The target is an anti-sigma factor antagonist from Bacillota: MEMEYQVKGPYLIIQVGRELDHHQAEHIRQVLERIGRERDIRNIIFDFTKTTFMDSSGVGMLISRYRDLSMCGGTVCAAGVCPAVEKLFYVSGLHKIIRVYSEVEDVFNGQK

The starting binder is a nanobody (VHH), numbered sequentially along its chain: EVQLVESGGGLVQAGGSLRLSCVASGITLGDKLLAWYRQPPGNERDWVATIAGGSALYADSVKGRFTVSRDNAKNTLYLQMNSLEPEDTATYYCWDLENNIWGQGTLVTVSS

Here is the predicted structure of the unmutated complex.
């Protein structure tokens, strides 16, 4: 399926699908490559509002994006993460490098 | 029967090195989401490192000293531990997060 994304200020907002598996992770990589040809991608918000599942491919993709953006002083964060996926963030250590927000708008409103 | 078996623990002087192994049977580790945890004497299990696909993430307390890797031909997860400190004394466990399977642990004691 075609992935939705939005640019808002310095942020690229990626709508993650229902399952963040190998296929979705590869699709995100391809979309980011296309966008990167036209824009300087520095900050990514992954919108997990529709996401109910994530596997090792998803975790690996998130780590890779964090590394890439950290090299240029950028950030990766997540929003709208359901309890099951949020638990995976904690037990895998992802929460140490990717901040989780309740909603995408919270990233823009100063983190309260 | 599905099992994870850790080995390679022991007594080591501060500044020394150890390599822990976690051999899987009954399942294939592959690119699965795998982690190392440790339990210091009298304390709860703490996250040490995660490997997901070709990516790895480390707790701040071990970053730069420990390296997680895997050998799929031997169905084995490794933890290379360098520059060991007394604070690294713990029972080390490997964990297959996807199948929720823990090993029985291997004790590492670091003396000053």
């Amino acid at each position: 399926m075609e992935m939705e994304y939005q640019v808002k200020g310095p942020y690229l907002i990626i709508q993650v699908g229902r399952e963040l598996d190998h296929h979705q992770a590869e699709h995100i990589r391809q979309v980011l490559e296309r966008i990167g040809r036209e824009r300087d991608i520095r900050n990514i918000i992954f919108d997990f509002t529709k996401t109910t599942f994530m596997d090792s491919s998803g975790v690996g993709m998130l780590i890779s994006r964090y590394r890439d953006l950290s090299m240029c002083g950028g950030t990766v964060c997540a929003a709208g993460v359901c309890p099951a996926v949020e638990k995976l963030f904690y037990v895998s250590g992802l929460h140490k490098i990717i901040r989780v927000y309740s909603e995408v708008e919270d990233v823009f409103n100063g983190q309260k | 029967e599905v099992q994870l078996v850790e080995s390679g623990g022991g007594l080591v002087q501060a500044g020394g090195s150890l390599r822990l192994s976690c051999v899987a049977s009954g399942i294939t580790l592959g690119d699965k989401l795998l982690a190392w945890y440790r339990q210091p004497p009298g304390n709860e299990r703490d996250w040490v490192a995660t490997i997901a696909g070709g990516s790895a993430l480390y707790a701040d307390s071990v970053k730069g000293r420990f390296t997680v890797s895997r050998d799929n031909a031997k169905n084995t997860l490794y933890l290379q531990m360098n520059s060991l400190e007394p604070e690294d004394t713990a029972t080390y466990y490997c964990w297959d997060l996807e199948n929720n399977i823990w090993g029985q642990g291997t004790l590492v004691t670091v003396s000053s």

The site is mostly helical, with one stretch of the target running from S56 to R67 and another from L88 to I97. The binder's CDR1 and CDR2 reach both, CDR3 meets target S56, V91 and S92, and framework residues Y37 and W47 lie against target V91 to G93. All structures and binding outcomes here are computed rather than measured. Mutations always refer to the binder, and each variant is compared with the template, the best design up to that point.

## Variant 1

The interface after A56W, in CDR2, is predicted to be more stable. Alanine and tryptophan make the same backbone hydrogen bond to target R67, so the contacts do not explain the gain. This variant becomes the template.

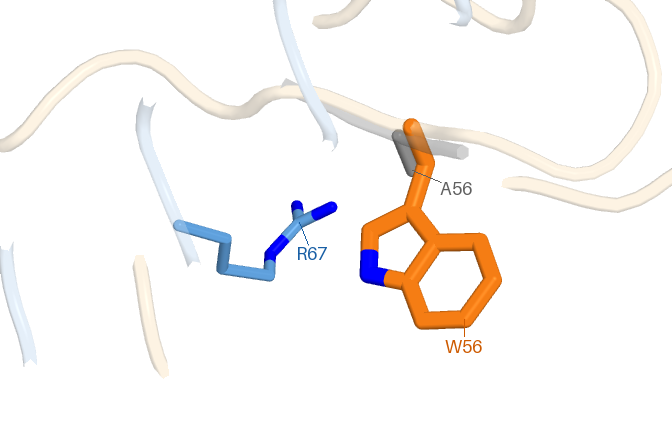
A56W beside target R67, with the old side chain gray, the new one orange and target residues blue. In every panel, a dashed line is a polar contact in that particular model; the text follows the consensus of the predictions, so the two can differ.

## Variant 2

The likely effect of A52S/G54S/W56A is that predicted binding gets much weaker. In the template's CDR2, A52 rests against target S56 and V59, G54 has no consistent partner, and W56 bonds to target R67. The variant cannot be placed reliably, so the loss cannot be traced to any one mutation. The template stays.

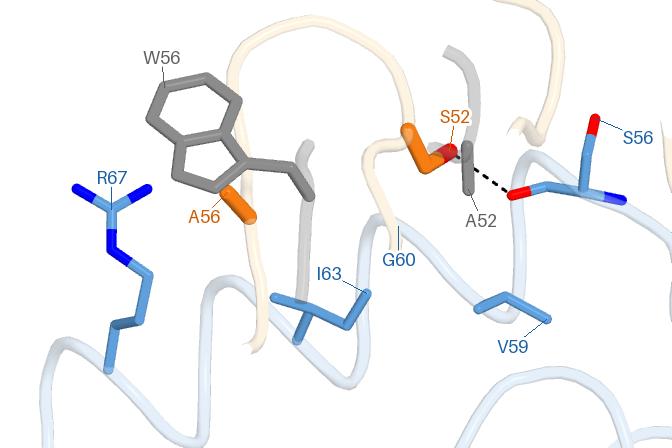
A52S and W56A with target S56, V59, G60, I63 and R67.

## Variant 3

K32L/L33A, in CDR1, registers as a predicted improvement on the template. Position 32 only grazes target S56 with either side chain. At 33, alanine keeps leucine's contacts with target S56 and V59, gives up L88, and gains a backbone hydrogen bond to S56, while binder D31 loses its own. A smaller side chain may let the backbone settle closer, though this variant does not separate the two mutations. Both carry forward.

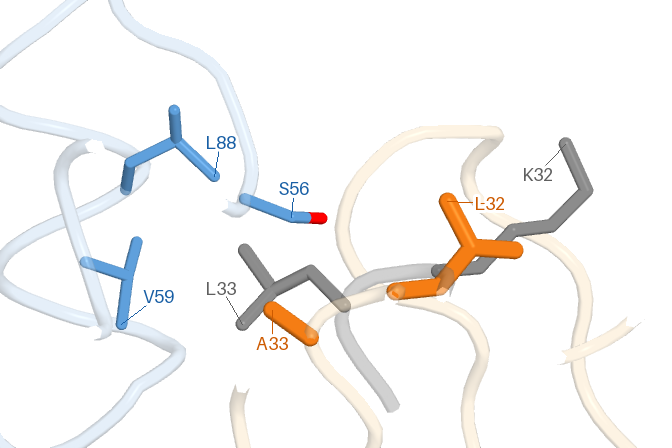
K32L/L33A with target S56, V59 and L88.

## Variant 4

If the binder acquires A52S, the modelled complex is less stable. This CDR2 position trades a nonpolar contact with target V59 for a hydrogen bond to the backbone of target S56. A hydroxyl must shed water to enter an interface, and here the new bond may not repay that cost. A52 stays.

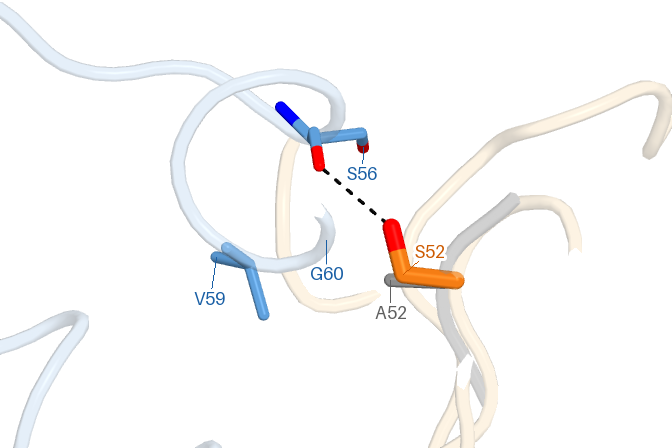
A52S with target S56, V59 and G60.

## Variant 5

D31N/W95I/L97I is expected to improve binding. CDR1 position 31 still just brushes target S56. In CDR3, I95 has much less contact with target V91 than tryptophan had, and binder I97 covers target V91 and S92 as leucine did.

The new contacts appear elsewhere. Binder Y37 now leans on target V91 and hydrogen bonds to the backbone of Y90, and binder L57 reaches target Y66. A slimmer CDR3 may let the framework sit closer, but no single mutation can be credited. All three enter the template.

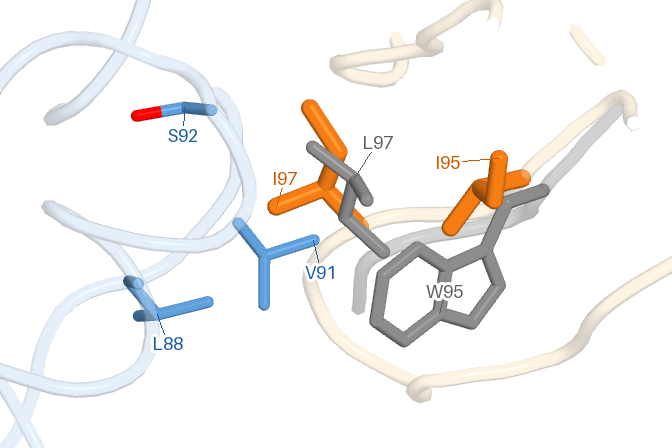
W95I and L97I with target L88, V91 and S92.

## Variant 6

The interface after I95L is predicted to be about as stable as before. Both isomers sit at the fringe of target V91, which may be why branching matters little. Binder Y37 loses its bond to the target Y90 backbone at no evident cost. The template keeps I95.

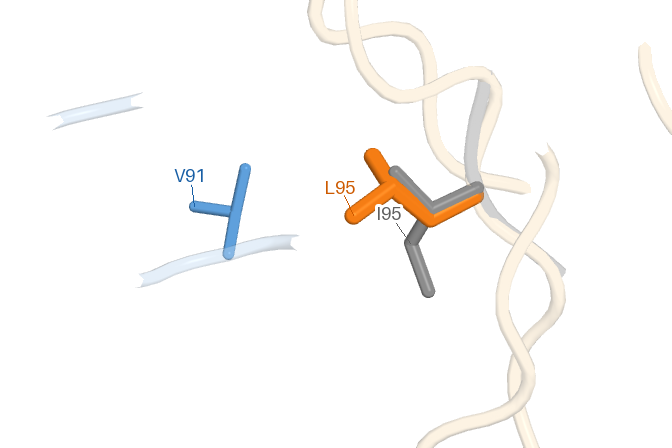
I95L beside target V91.

## Variant 7

The likely effect of A35M, in CDR1, is weaker computed binding. Alanine scarcely reaches target V91, whereas methionine presses against target S92. Binder I97 shifts from target S92 to L88, and binder Y37 loses its bond to target Y90. The longer side chain seems to displace neighbours that already fit. A35 stays.

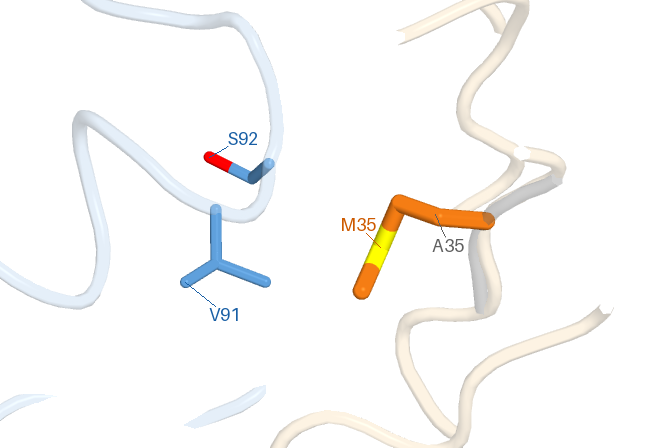
A35M with target V91 and S92.

## Variant 8

A52S/I95W/I97L comes out as a large predicted regression. S52 again swaps target V59 for the S56 backbone, and binder S55 gains a bond to the target G60 backbone. The two CDR3 reversions restore fuller contact between W95 and target V91, but binder Y37 and L57 lose their contacts with target Y90 and Y66, respectively. This fits the idea that CDR3 bulk alters how the binder sits, without isolating a cause. The template is unchanged.

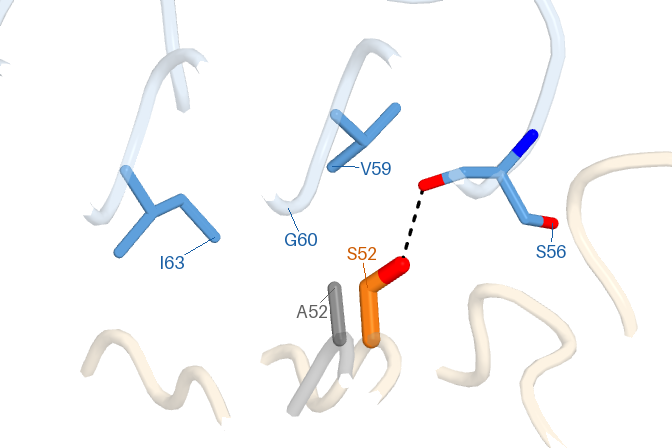
A52S with target S56, V59, G60 and I63.

## Variant 9

With E98Y in CDR3, the modelled complex is much less stable. Glutamate hydrogen bonds to both the side chain and backbone of target S56, while lying against the like-charged target D55. Tyrosine removes that charge pairing and finds target F53, but gives up the bonds to S56. Binder S55 also gains a bond to the target G60 backbone. The polar anchor on S56 appears to be worth far more than these gains, and E98 stays.

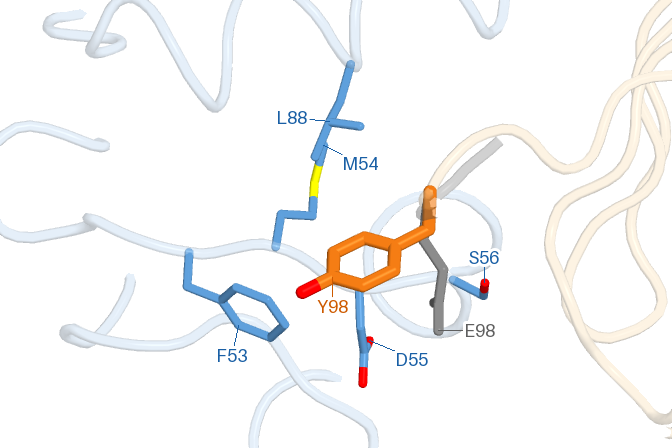
E98Y with target F53, M54, D55, S56 and L88.

## Variant 10

S55I/L57Q/I95E is expected to weaken binding greatly, and the variant has no dependable placement. In the template, CDR2's S55 touches target I63 and hydrogen bonds to S64, and binder L57 lies on target I63, Y66 and I97. The mutations remove that hydroxyl, put an amide on a hydrophobic patch, and bring a charge near target V91. Any of these could contribute, and none is kept.

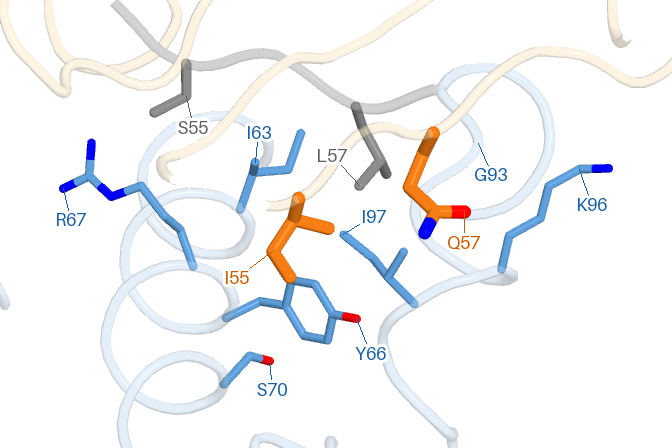
S55I and L57Q with target I63, Y66, R67, S70, G93, K96 and I97.

## Variant 11

The interface after S55L/W56D is predicted to be roughly as stable as before. L55 trades the hydrogen bond to target S64 for packing along target I63, S64 and R67. W56, which in this template lies against target R67, gives way to an aspartate that forms a salt bridge and a backbone hydrogen bond with it. Meanwhile, binder T50 loses its packing against target S92, and binder L57 leaves target Y66. Gains and losses may cancel, and the template stays.

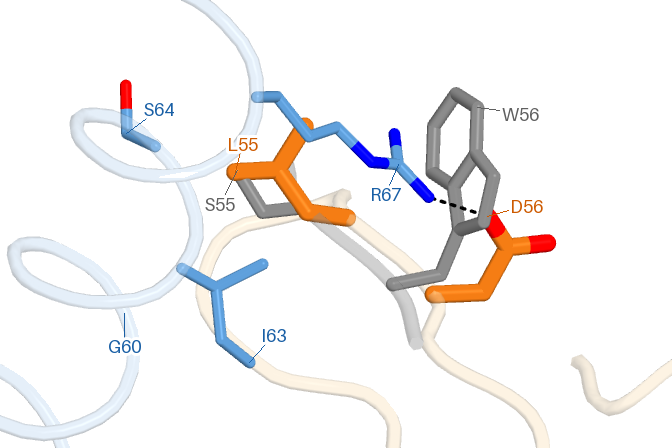
S55L/W56D with target G60, I63, S64 and R67.

## Variant 12

The likely effect of E98D is that predicted binding gets weaker. Aspartate still hydrogen bonds to the side chain and backbone of target S56, now also rests against it, and still touches target D55. The contacts therefore offer no clear explanation, although a shorter side chain might make those bonds with poorer geometry. E98 stays.

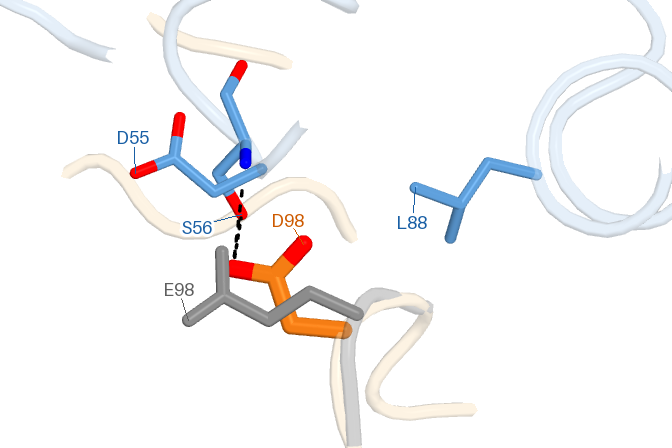
E98D with target D55, S56 and L88.

## Variant 13

N31T/T50D marks a large predicted regression, with no trustworthy model of the complex. N31 is only in glancing contact with target S56, whereas T50, in CDR2, sits against target S92 and hydrogen bonds to its backbone. A carboxylate is costly to bury and cannot donate a hydrogen bond as threonine can. That makes T50D the likelier cause, though it is not tested alone. Neither mutation is kept.

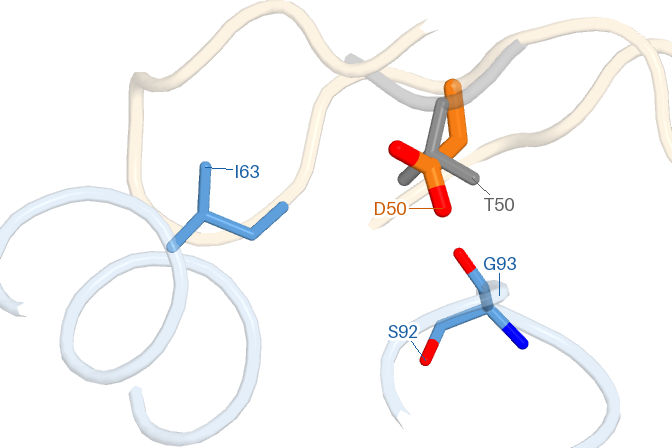
T50D, laid onto the template's pose, with target I63, S92 and G93.

## Variant 14

If the current template acquires A52S, the modelled complex is about as stable as before. Serine again leaves target V59, but now bonds to the backbone of target G60 as well as S56. The added bond may offset the cost seen in variant 4. The result also suggests that A52S alone does not account for the loss in variant 8. A52 stays.

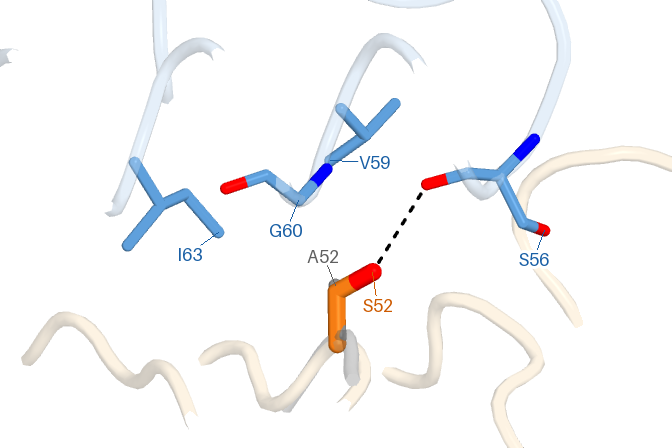
A52S with target S56, V59, G60 and I63.

## Variant 15

S55N is expected to leave binding about as it is. Asparagine keeps contact with target I63 and S64, and hydrogen bonds to the target G60 backbone in place of S64. One polar contact seems to substitute for the other. The template keeps S55.

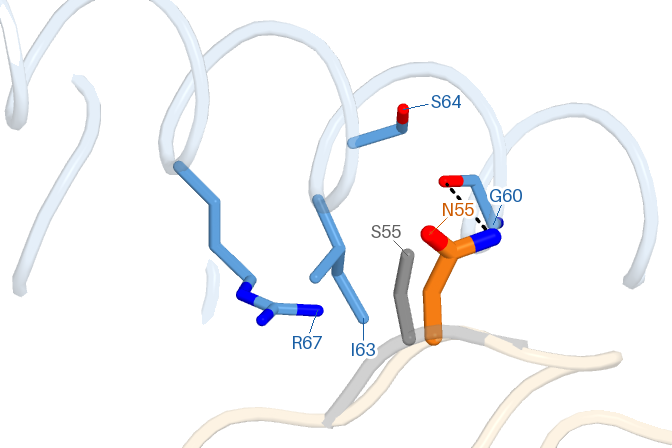
S55N with target G60, I63, S64 and R67.

## Variant 16

The interface after A33L is predicted to be less stable. Leucine still touches target S56 and V59, but the backbone bond to S56 passes from binder position 33 to N31. Binder S55 gains contact with target G60, while binder Y37, W56 and L57 lose contacts with target Y90, R67 and Y66, respectively. This lone reversion supports a small residue at 33, perhaps because extra bulk shifts the whole binder. A33 stays.

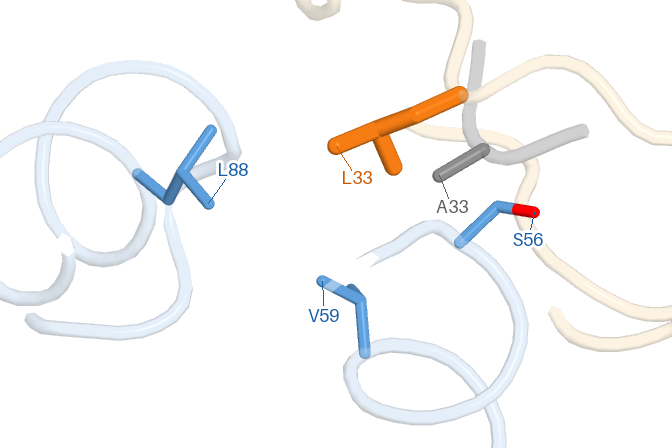
A33L with target S56, V59 and L88.

## What the target wants

The best design is variant 5, which carries D31N/K32L/L33A/A56W/W95I/L97I. It is confidently modelled and predicted to bind much better than the starting nanobody.

Its sequence: EVQLVESGGGLVQAGGSLRLSCVASGITLGNLALAWYRQPPGNERDWVATIAGGSWLYADSVKGRFTVSRDNAKNTLYLQMNSLEPEDTATYYCIDIENNIWGQGTLVTVSS

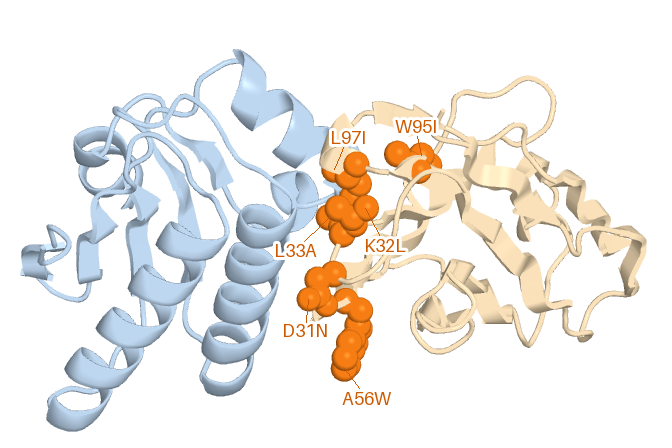
The final complex, with the target pale blue, the binder pale orange and side chains that differ from the start as orange spheres.

At target S56, the predictions favor hydrogen bonds from binder E98 and from the backbone of a small residue at 33. Glutamate is preferred to aspartate and strongly preferred to tyrosine, despite the neighbouring target D55.

Around target Y90 to G93, the favored design uses binder Y37, W47 and T50 to bond to the backbone, with a small A35 and aliphatic residues at binder 95 and 97. Isoleucine and leucine serve about equally at 95.

Along the target's V59 to R67 helix, alanine at binder 52 matches or beats serine, 55 accepts serine or asparagine, and tryptophan beats alanine at 56. Leucine at 55 with aspartate at 56 is a comparable pairing. Binder L57 covers the hydrophobic patch of target I63, Y66 and I97.

The predictions disfavor added bulk at binder 33 and 35 and replacing E98 with either residue tried. More tentatively, since these changes come only in combinations, they also disfavor acids at binder 50 or 95 and a polar residue at 57.